The target is a phage terminase small subunit of the P27 family, or possibly one domain of it. The binding site is largely helical, with aromatic and aliphatic side chains bordered by charged ones. All structures and binding effects described here are computed, not measured, and may be mistaken.

Target sequence: MESAPELIISQNWVNPLKKPTTTTPPKTLSPAAASWWKRLHAEFDLTDEGAAFLLETALRAFDRMNQAAELVDKHGVAIADRYNQLKANPAVAAERDARAAMLGAFKALNLDILPPLKPGRPGGR

Starting minibinder: SKEEKKEDVLAALLSIALAMDANGGKGEDEEEAEENALKLLKIILQYMNKFEEADSPEEIKKIMEELLEDAKEELSEKTYEKFAKAMKMIMESL

Co-folded model of the target and the binder:
Amino acid sequence: MESAPELIISQNWVNPLKKPTTTTPPKTLSPAAASWWKRLHAEFDLTDEGAAFLLETALRAFDRMNQAAELVDKHGVAIADRYNQLKANPAVAAERDARAAMLGAFKALNLDILPPLKPGRPGGR
Amino acid sequence: SKEEKKEDVLAALLSIALAMDANGGKGEDEEEAEENALKLLKIILQYMNKFEEADSPEEIKKIMEELLEDAKEELSEKTYEKFAKAMKMIMESL
Repeated sequence: MESAPELIISQNWVNPLKKPTTTTPPKTLSPAAASWWKRLHAEFDLTDEGAAFLLETALRAFDRMNQAAELVDKHGVAIADRYNQLKANPAVAAERDARAAMLGAFKALNLDILPPLKPGRPGGR
Repeated sequence: SKEEKKEDVLAALLSIALAMDANGGKGEDEEEAEENALKLLKIILQYMNKFEEADSPEEIKKIMEELLEDAKEELSEKTYEKFAKAMKMIMESL
């Protein structure tokens, strides 16, 4: 029911031109993540608010994973505290947690069962 | 244990695919690299249920080999070679 959610979403809608911009990447995404947002919206029907939320969750986790990985690369898996004792780099755990969150969101999104948006390839029926 | 290995492999594969977008081309081939990274992501997503059903490292390796065969058919040679190298490293750690 593709048209009905649009009517509901226009609830504040004495301004119906303010439609949800689920195809516009959230500003919180890195350029790489925003590129993935656009490509995935072009490939799959992700206009449902739950799907859009899960995709944003996955891509924000991807960004956090990369940020943490950069910190591990720069500082190593152990860092010296102010007493010169080696402690675990907290970015190691942050990277692991972000990677798990990314996987969890993609699992919940379940993209492999969504129909393709574009008729581009001849396909059997 | 077993559940952690499956999830570690899947998360690594997803991370590899998401990281491949601009790394495949030299500027003017950015769109081709992005298309190949999307193809790879779609292939990995298709295998998620099979990884969930695996009960041993040998089964995980077999699923990874099937995934590599699909990737070889769909991806450019350049993208496939990068992915296959990473996959072989993961399989050796199992």

The site's hydrophobic residues include W36, L40, F44, F62, M65, M102, L103 and F106, and its polar ones include R39, E43, N66, R99 and K107. The 94-residue binder meets them with its first two helices and the connecting loop. Each mutant is made from, and compared with, the best design so far, called the parent. Mutations are always in the binder, and the partners they contact belong to the target.

## Mutant 1

K42→R gives what is predicted to be a worse binder. Like lysine, arginine at this helix 2 position forms a salt bridge with target E43 and lies against E43 and F44, and it also reaches L117. Since nothing is visibly lost, the contacts do not explain the decline. The parent is kept.

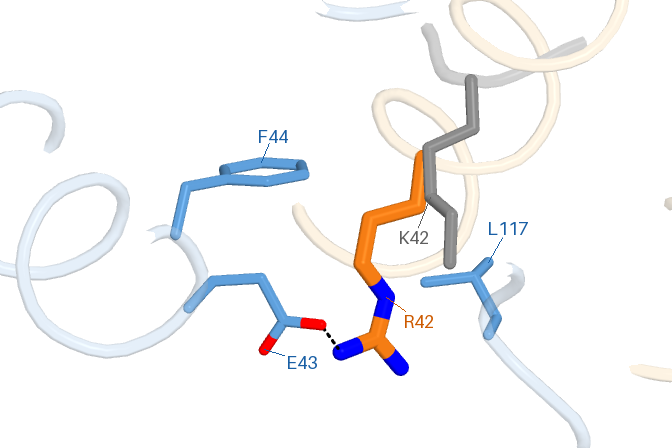
K42→R with target E43, F44 and L117; in close-ups the old side chain is gray, the new one orange and target residues blue. These views use one predicted model apiece and draw its polar contacts as dashes; a bond that most other predictions lack is treated as absent in the text.

## Mutant 2

With A17→G, L18→R, E34→D and K42→E, the modelled grip on the target is far looser, and the binder cannot be placed reliably. In the parent, L18 nestles among target W36, F62, M102 and F106, a poor environment for a charge, while K42 pairs with E43, which would repel a glutamate. Either change could contribute, and glycine may weaken helix 1. The set is discarded.

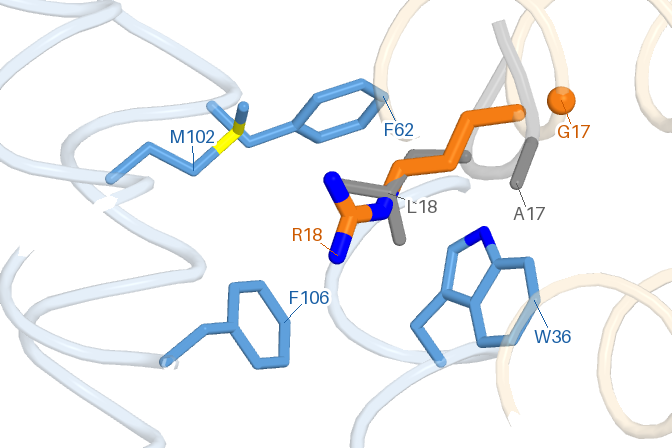
L18→R and A17→G laid onto the parent's pose, with target W36, F62, M102 and F106.

## Mutant 3

Grafting A19→N onto the parent improves its predicted grip. The alanine, in helix 1, only grazes target F62. Asparagine rests against that ring and hydrogen-bonds to N66, so the gain plausibly comes from a side chain that both reaches the hydrophobic patch and satisfies its polar neighbour. This mutant becomes the parent.

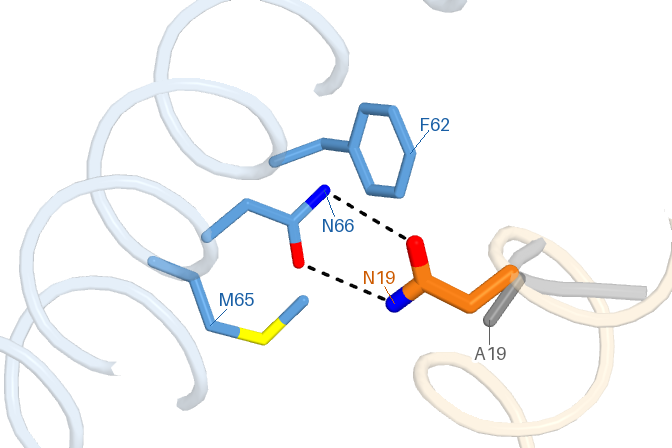
A19→N with target F62, M65 and N66.

## Mutant 4

Introducing D70→E is expected to leave binding essentially intact. The position lies in helix 3, where neither acid makes lasting contact with the target. The mutation is not retained.

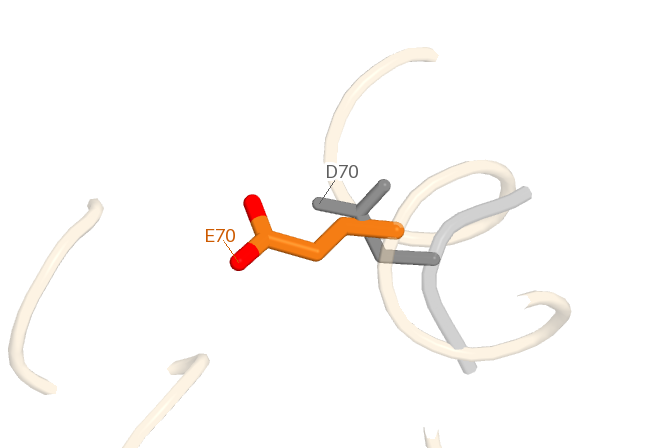
D70→E, with no target residue near enough to draw.

## Mutant 5

Given K42→E, the mutant is expected to fall short of the parent in binding. The salt bridge to target E43 gives way to two neighbouring negative charges, a likely source of the penalty. The glutamate touches F44, binder L45 trades target L111 for F106 and L114, and binder Q46 reaches L117, apparently without compensating. Lysine stays.

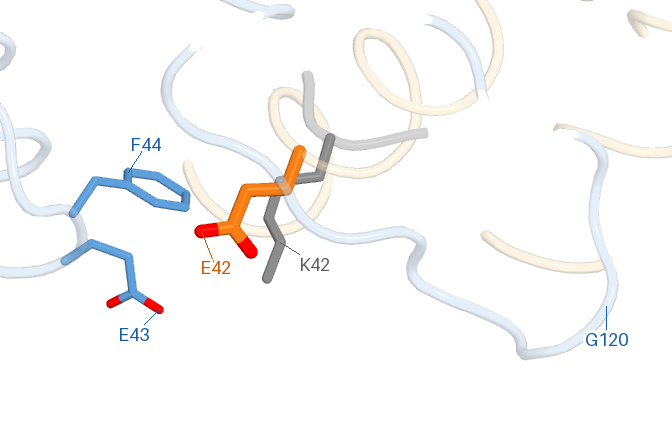
K42→E with target E43, F44 and G120.

## Mutant 6

E7→D, A11→G, A12→N and Q46→R together give a predicted better binder. In helix 1, the shorter D7 preserves the salt bridge to target K107 and the contact with L103. G11 gives up most of alanine's packing on R99 and L103, whereas N12 hydrogen-bonds to R99, which alanine only brushed. Position 46 has no stable partner before or after. The new hydrogen bond is a plausible contributor, but no mutation is isolated. All four pass into the new parent.

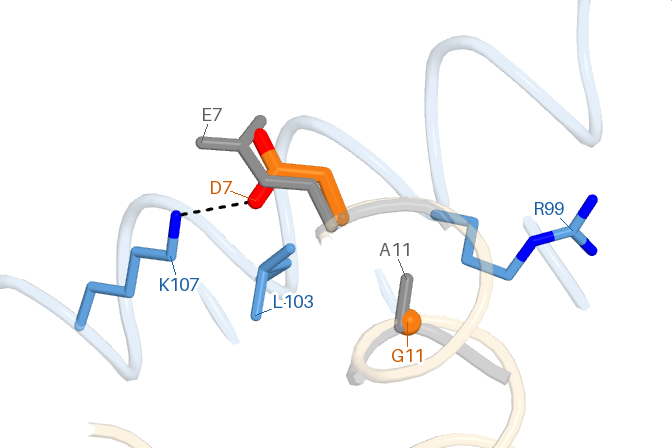
E7→D and A11→G with target R99, L103 and K107.

## Mutant 7

The computed grip of the N19→K, E34→T, M48→I and E52→W mutant is much looser than the parent's. K19 still lies on target F62 but lacks the hydrogen bond to N66. In helix 2, T34 retains the contacts with R39, I48 keeps K107 but loses F106, and W52 replaces a salt bridge to K107 with packing alone. These losses may add up, despite new packing of binder D21 on R39. The parent stands.

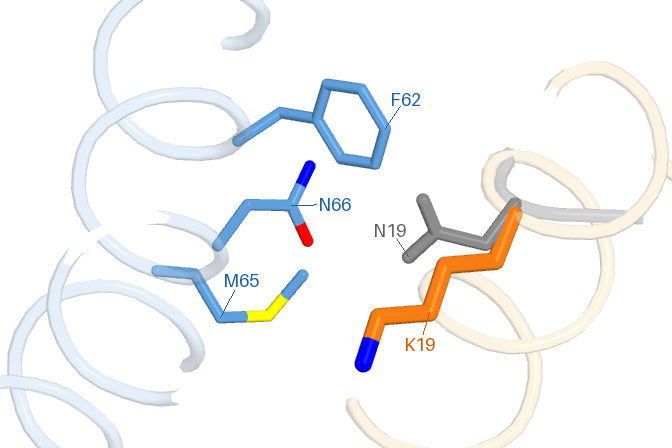
N19→K with target F62, M65 and N66.

## Mutant 8

Placing E34→K on the parent leaves its predicted grip about unchanged. Both residues lie against target R39 and share a backbone hydrogen bond with it. A bond made through the backbone may be why even a charge reversal is tolerated. E34 is kept.

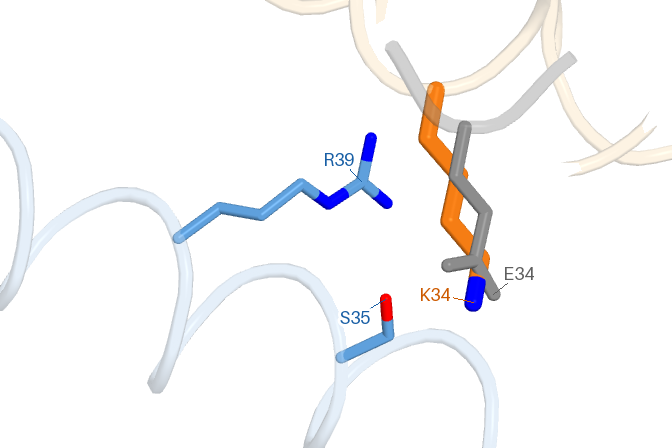
E34→K with target S35 and R39.

## Mutant 9

Introducing L10→K, G11→A, L14→I and L18→F is predicted to lower binding sharply. K10 abandons leucine's packing on target L103 and brings a positive charge near K107. A11 regains R99 and L103, I14 exchanges L103 for M102, and F18 keeps leucine's partners while adding L59. Binder L41 and L45 settle on target F106, and binder M48 leaves K107. Repulsion at position 10 and crowding at 18 are possible causes that cannot be separated here. None of the mutations is adopted.

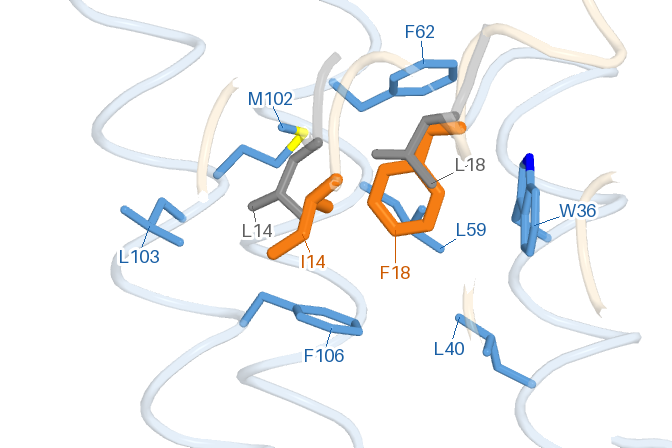
L18→F and L14→I with target W36, L40, L59, F62, M102, L103 and F106.

## Mutant 10

Given A17→F, binding is expected to fall far below the parent's. Phenylalanine packs on target W36, which alanine hardly reaches, but binder L18 loses M102 and F106, and binder D7 loses its salt bridge to K107. New contacts appear, from binder D8 to R99, L14 to M102 and K42 to F44. The pattern suggests that the ring wedges helix 1 out of its best fit. Alanine stays.

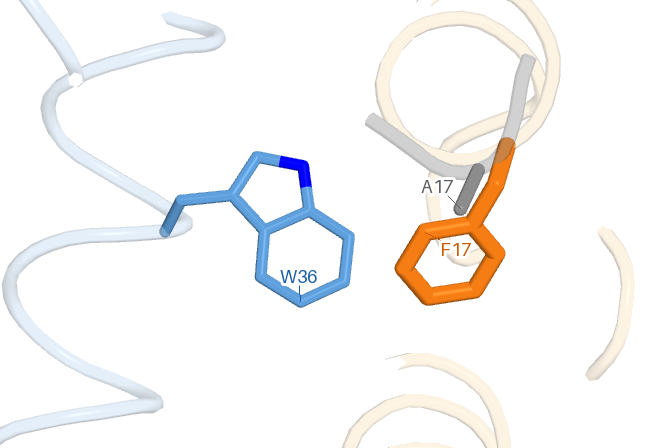
A17→F with target W36.

## Mutant 11

E59→D is, by prediction, a neutral change. This helix 3 position does not engage the target with either side chain, and a new contact between binder K42 and target F44 brings no evident benefit. The parent is unchanged.

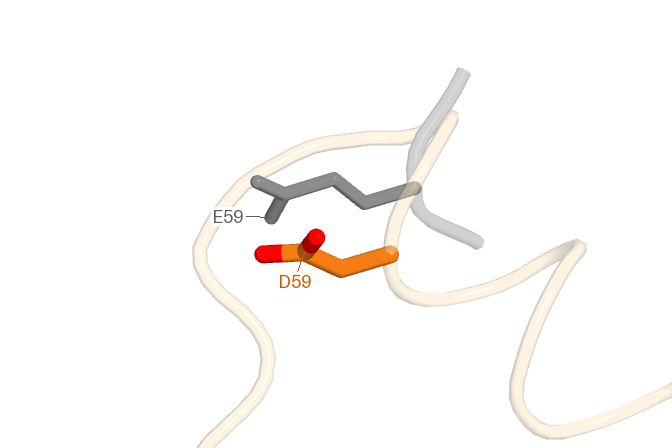
E59→D, with no target residue within drawing range.

## Mutant 12

The G11→W mutant's modelled grip is looser than before. Glycine sits lightly against target R99, M102 and L103, while tryptophan packs only on R99. Binder K42 gains F44, but binder L18 loses M102, suggesting that the bulky ring hinders the close approach of helix 1. Glycine is retained.

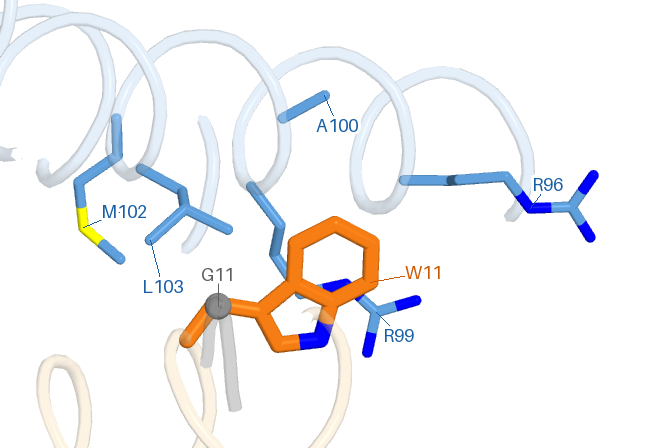
G11→W with target R96, R99, A100, M102 and L103.

## Mutant 13

Grafting N12→D, N19→L, E34→Y and M48→E onto the parent greatly loosens its predicted grip. D12 turns the hydrogen bond with target R99 into a salt bridge. However, L19 cannot hydrogen-bond to N66, Y34 loses the backbone bond to R39, and E48 leaves F106 and sits near the like-charged D112. Binder D21 gains W36 as binder L41 loses L40. The scattered losses probably outweigh the new ion pair, and the set is dropped.

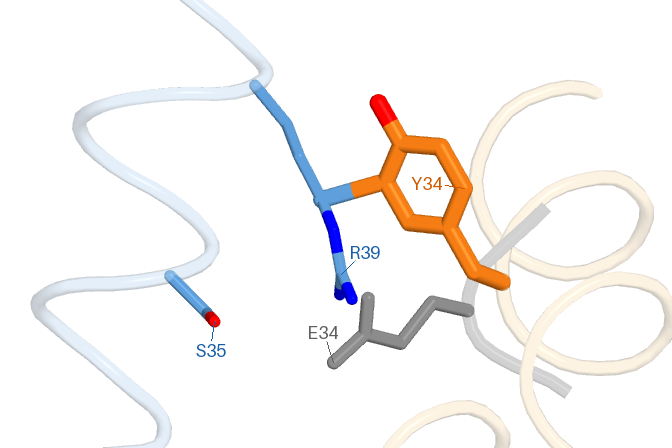
E34→Y with target S35 and R39.

## Mutant 14

Introducing L45→M should, as modelled, leave binding much as it is. In this parent the helix 2 leucine only skims target F44 and F106, and methionine only skims N110, so little seems to be at stake. Leucine is kept.

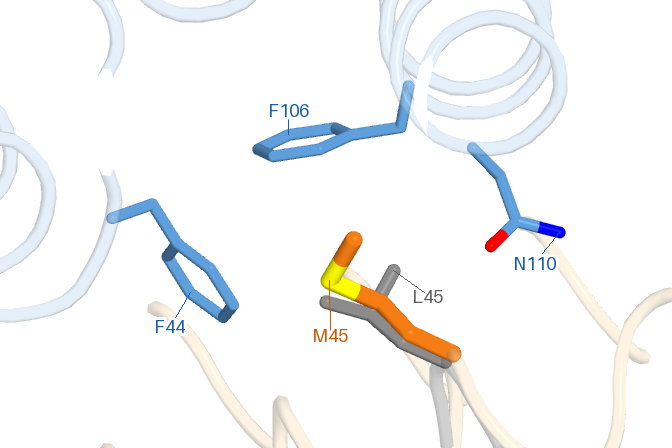
L45→M with target F44, F106 and N110.

## Mutant 15

Given L10→F, S15→W, D21→E and K42→T, the mutant is expected to bind far less well than the parent. F10 keeps target L103, and E21, in the loop, keeps the salt bridge to R39. W15 extends from M65 to F62 and hydrogen-bonds to N66, while binder D8 gains R99 and E52 packs on K107. Against this, T42 forfeits the E43 salt bridge and binder L18 loses M102. The missing charge and the added bulk on helix 1 may both matter. The parent stands.

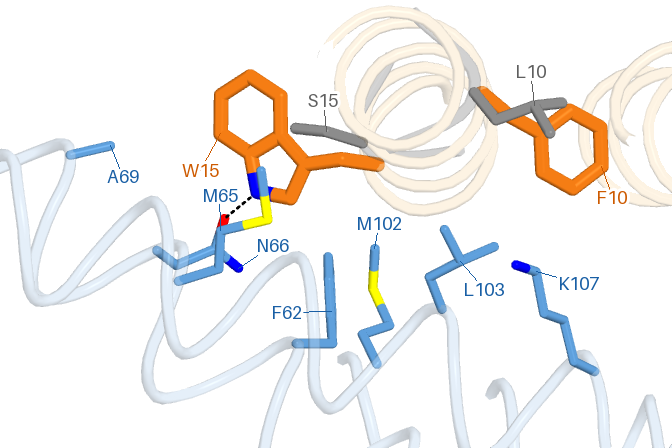
S15→W and L10→F with target F62, M65, N66, A69, M102, L103 and K107.

## Mutant 16

A37→I, L38→P, L45→P and E52→S yield a far worse binder in the prediction. I37 still meets target W36, and P38 meets W36 and E43, but P45 and S52 lose touch with the target, ending the salt bridge from position 52 to K107. The binder shifts: its E34 loses the backbone bond to R39, its K42 moves from E43 to F44, and its R46 pairs with D112. Prolines lack a backbone NH and probably distort helix 2. The set is rejected.

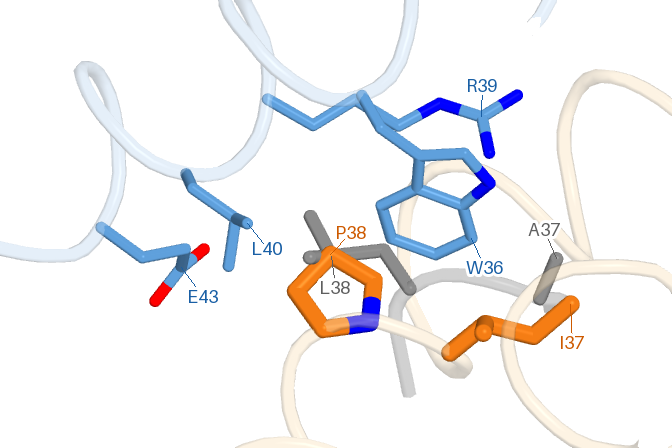
L38→P and A37→I with target W36, R39, L40 and E43.

## Mutant 17

With N12→Y, S15→Y, L18→M and E34→Y, the predicted grip is looser than the parent's. Y12 gives up the hydrogen bond to target R99, although binder D8 now pairs with that arginine, and M18 loses M102. Y15 spreads over F62, M65 and N66, hydrogen-bonding to the last, and Y34 keeps its contacts with R39. The added aromatic surface apparently fails to offset the losses, and nothing is carried forward.

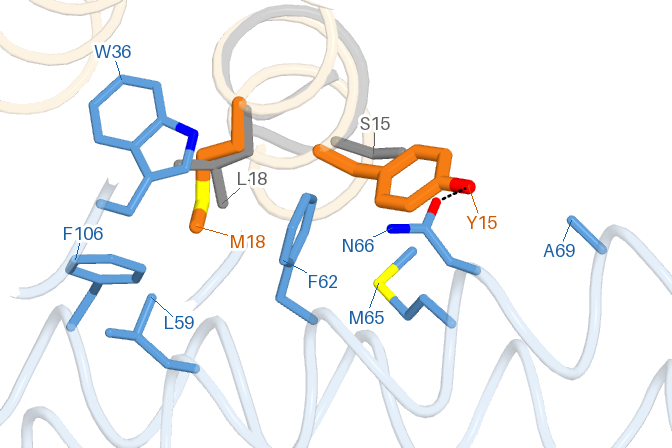
L18→M and S15→Y with target W36, L59, F62, M65, N66, A69 and F106.

## Mutant 18

Placing L14→Y on the parent makes no appreciable difference to its computed grip. Tyrosine covers target L103 and F106 as leucine does, suggesting that this helix 1 position has room for a ring. Elsewhere, binder L45 gains D112 and binder L41 loses L40. Leucine stays.

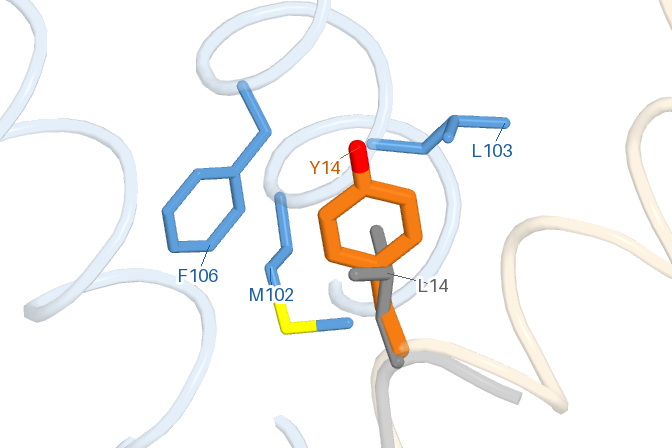
L14→Y with target M102, L103 and F106.

## Mutant 19

Introducing S15→M, L18→V, D21→Y and L45→Q is predicted to lower binding drastically, and no dependable binding pose emerges. Valine is probably too short to fill leucine's place among target W36, F62, M102 and F106, and tyrosine cannot reproduce the salt bridge to R39. The changes at position 15, beside target M65, and at the lightly engaged position 45 cannot be assessed separately. The parent is kept.

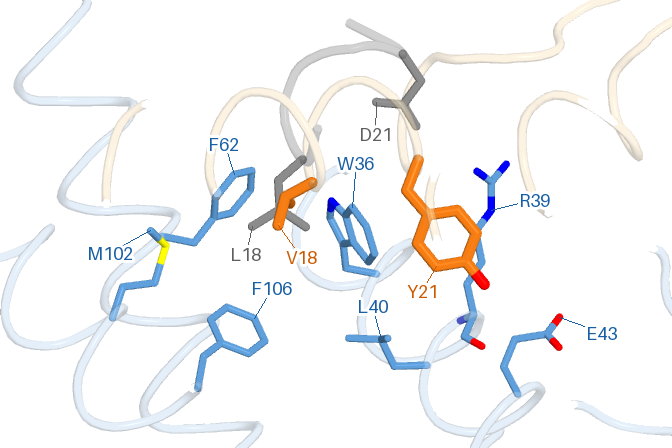
L18→V and D21→Y with target W36, R39, L40, E43, F62, M102 and F106.

## The final design and what the target favors

The best design is mutant 6, which carries E7→D, A11→G, A12→N, A19→N and Q46→R. It is predicted to bind far better than the starting design, with a confidently modelled interface.

Final sequence: SKEEKKDDVLGNLLSIALNMDANGGKGEDEEEAEENALKLLKIILRYMNKFEEADSPEEIKKIMEELLEDAKEELSEKTYEKFAKAMKMIMESL

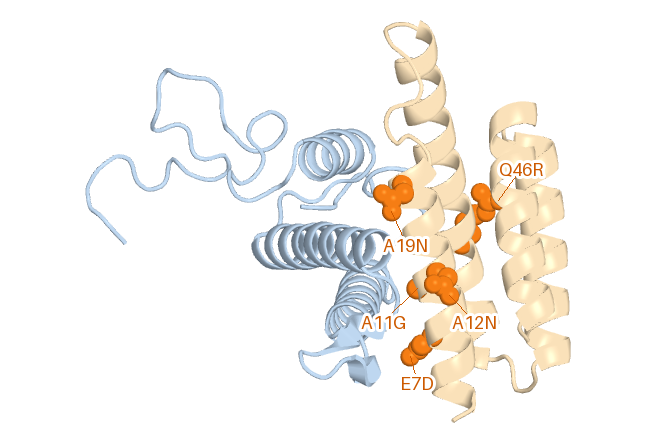
The final complex, with the target pale blue, the binder pale orange and side chains that differ from the start as orange spheres.

The predictions favor a hydrophobic centre built on binder L18, which packs among target W36, F62, M102 and F106 and shares a backbone hydrogen bond with W36. Every mutant replacing it fares worse, though each carries other mutations too. Binder L10 and L14 cover target L103, binder L14 and M48 cover F106, and binder A37, L38 and L41 surround W36. Position 14 also accepts tyrosine.

Around this centre, the models favor matched polar partners. Asparagine at binder position 19, facing target N66, is the only mutation shown to help on its own. Binder N12 hydrogen-bonds to target R99, acids at 7 and 52 pair with K107, and D21 pairs with R39. At 42, opposite target E43, lysine is preferred to both glutamate and arginine. The tested substitutions at 34, 45, 59 and 70 make little difference when introduced alone.

The predictions argue against large rings at binder positions 11 and 17, where the favored design has small residues, and against an acid facing target E43. With less certainty, because these changes come in groups, they also disfavor charge at 18, lysine at 10 and proline within helix 2.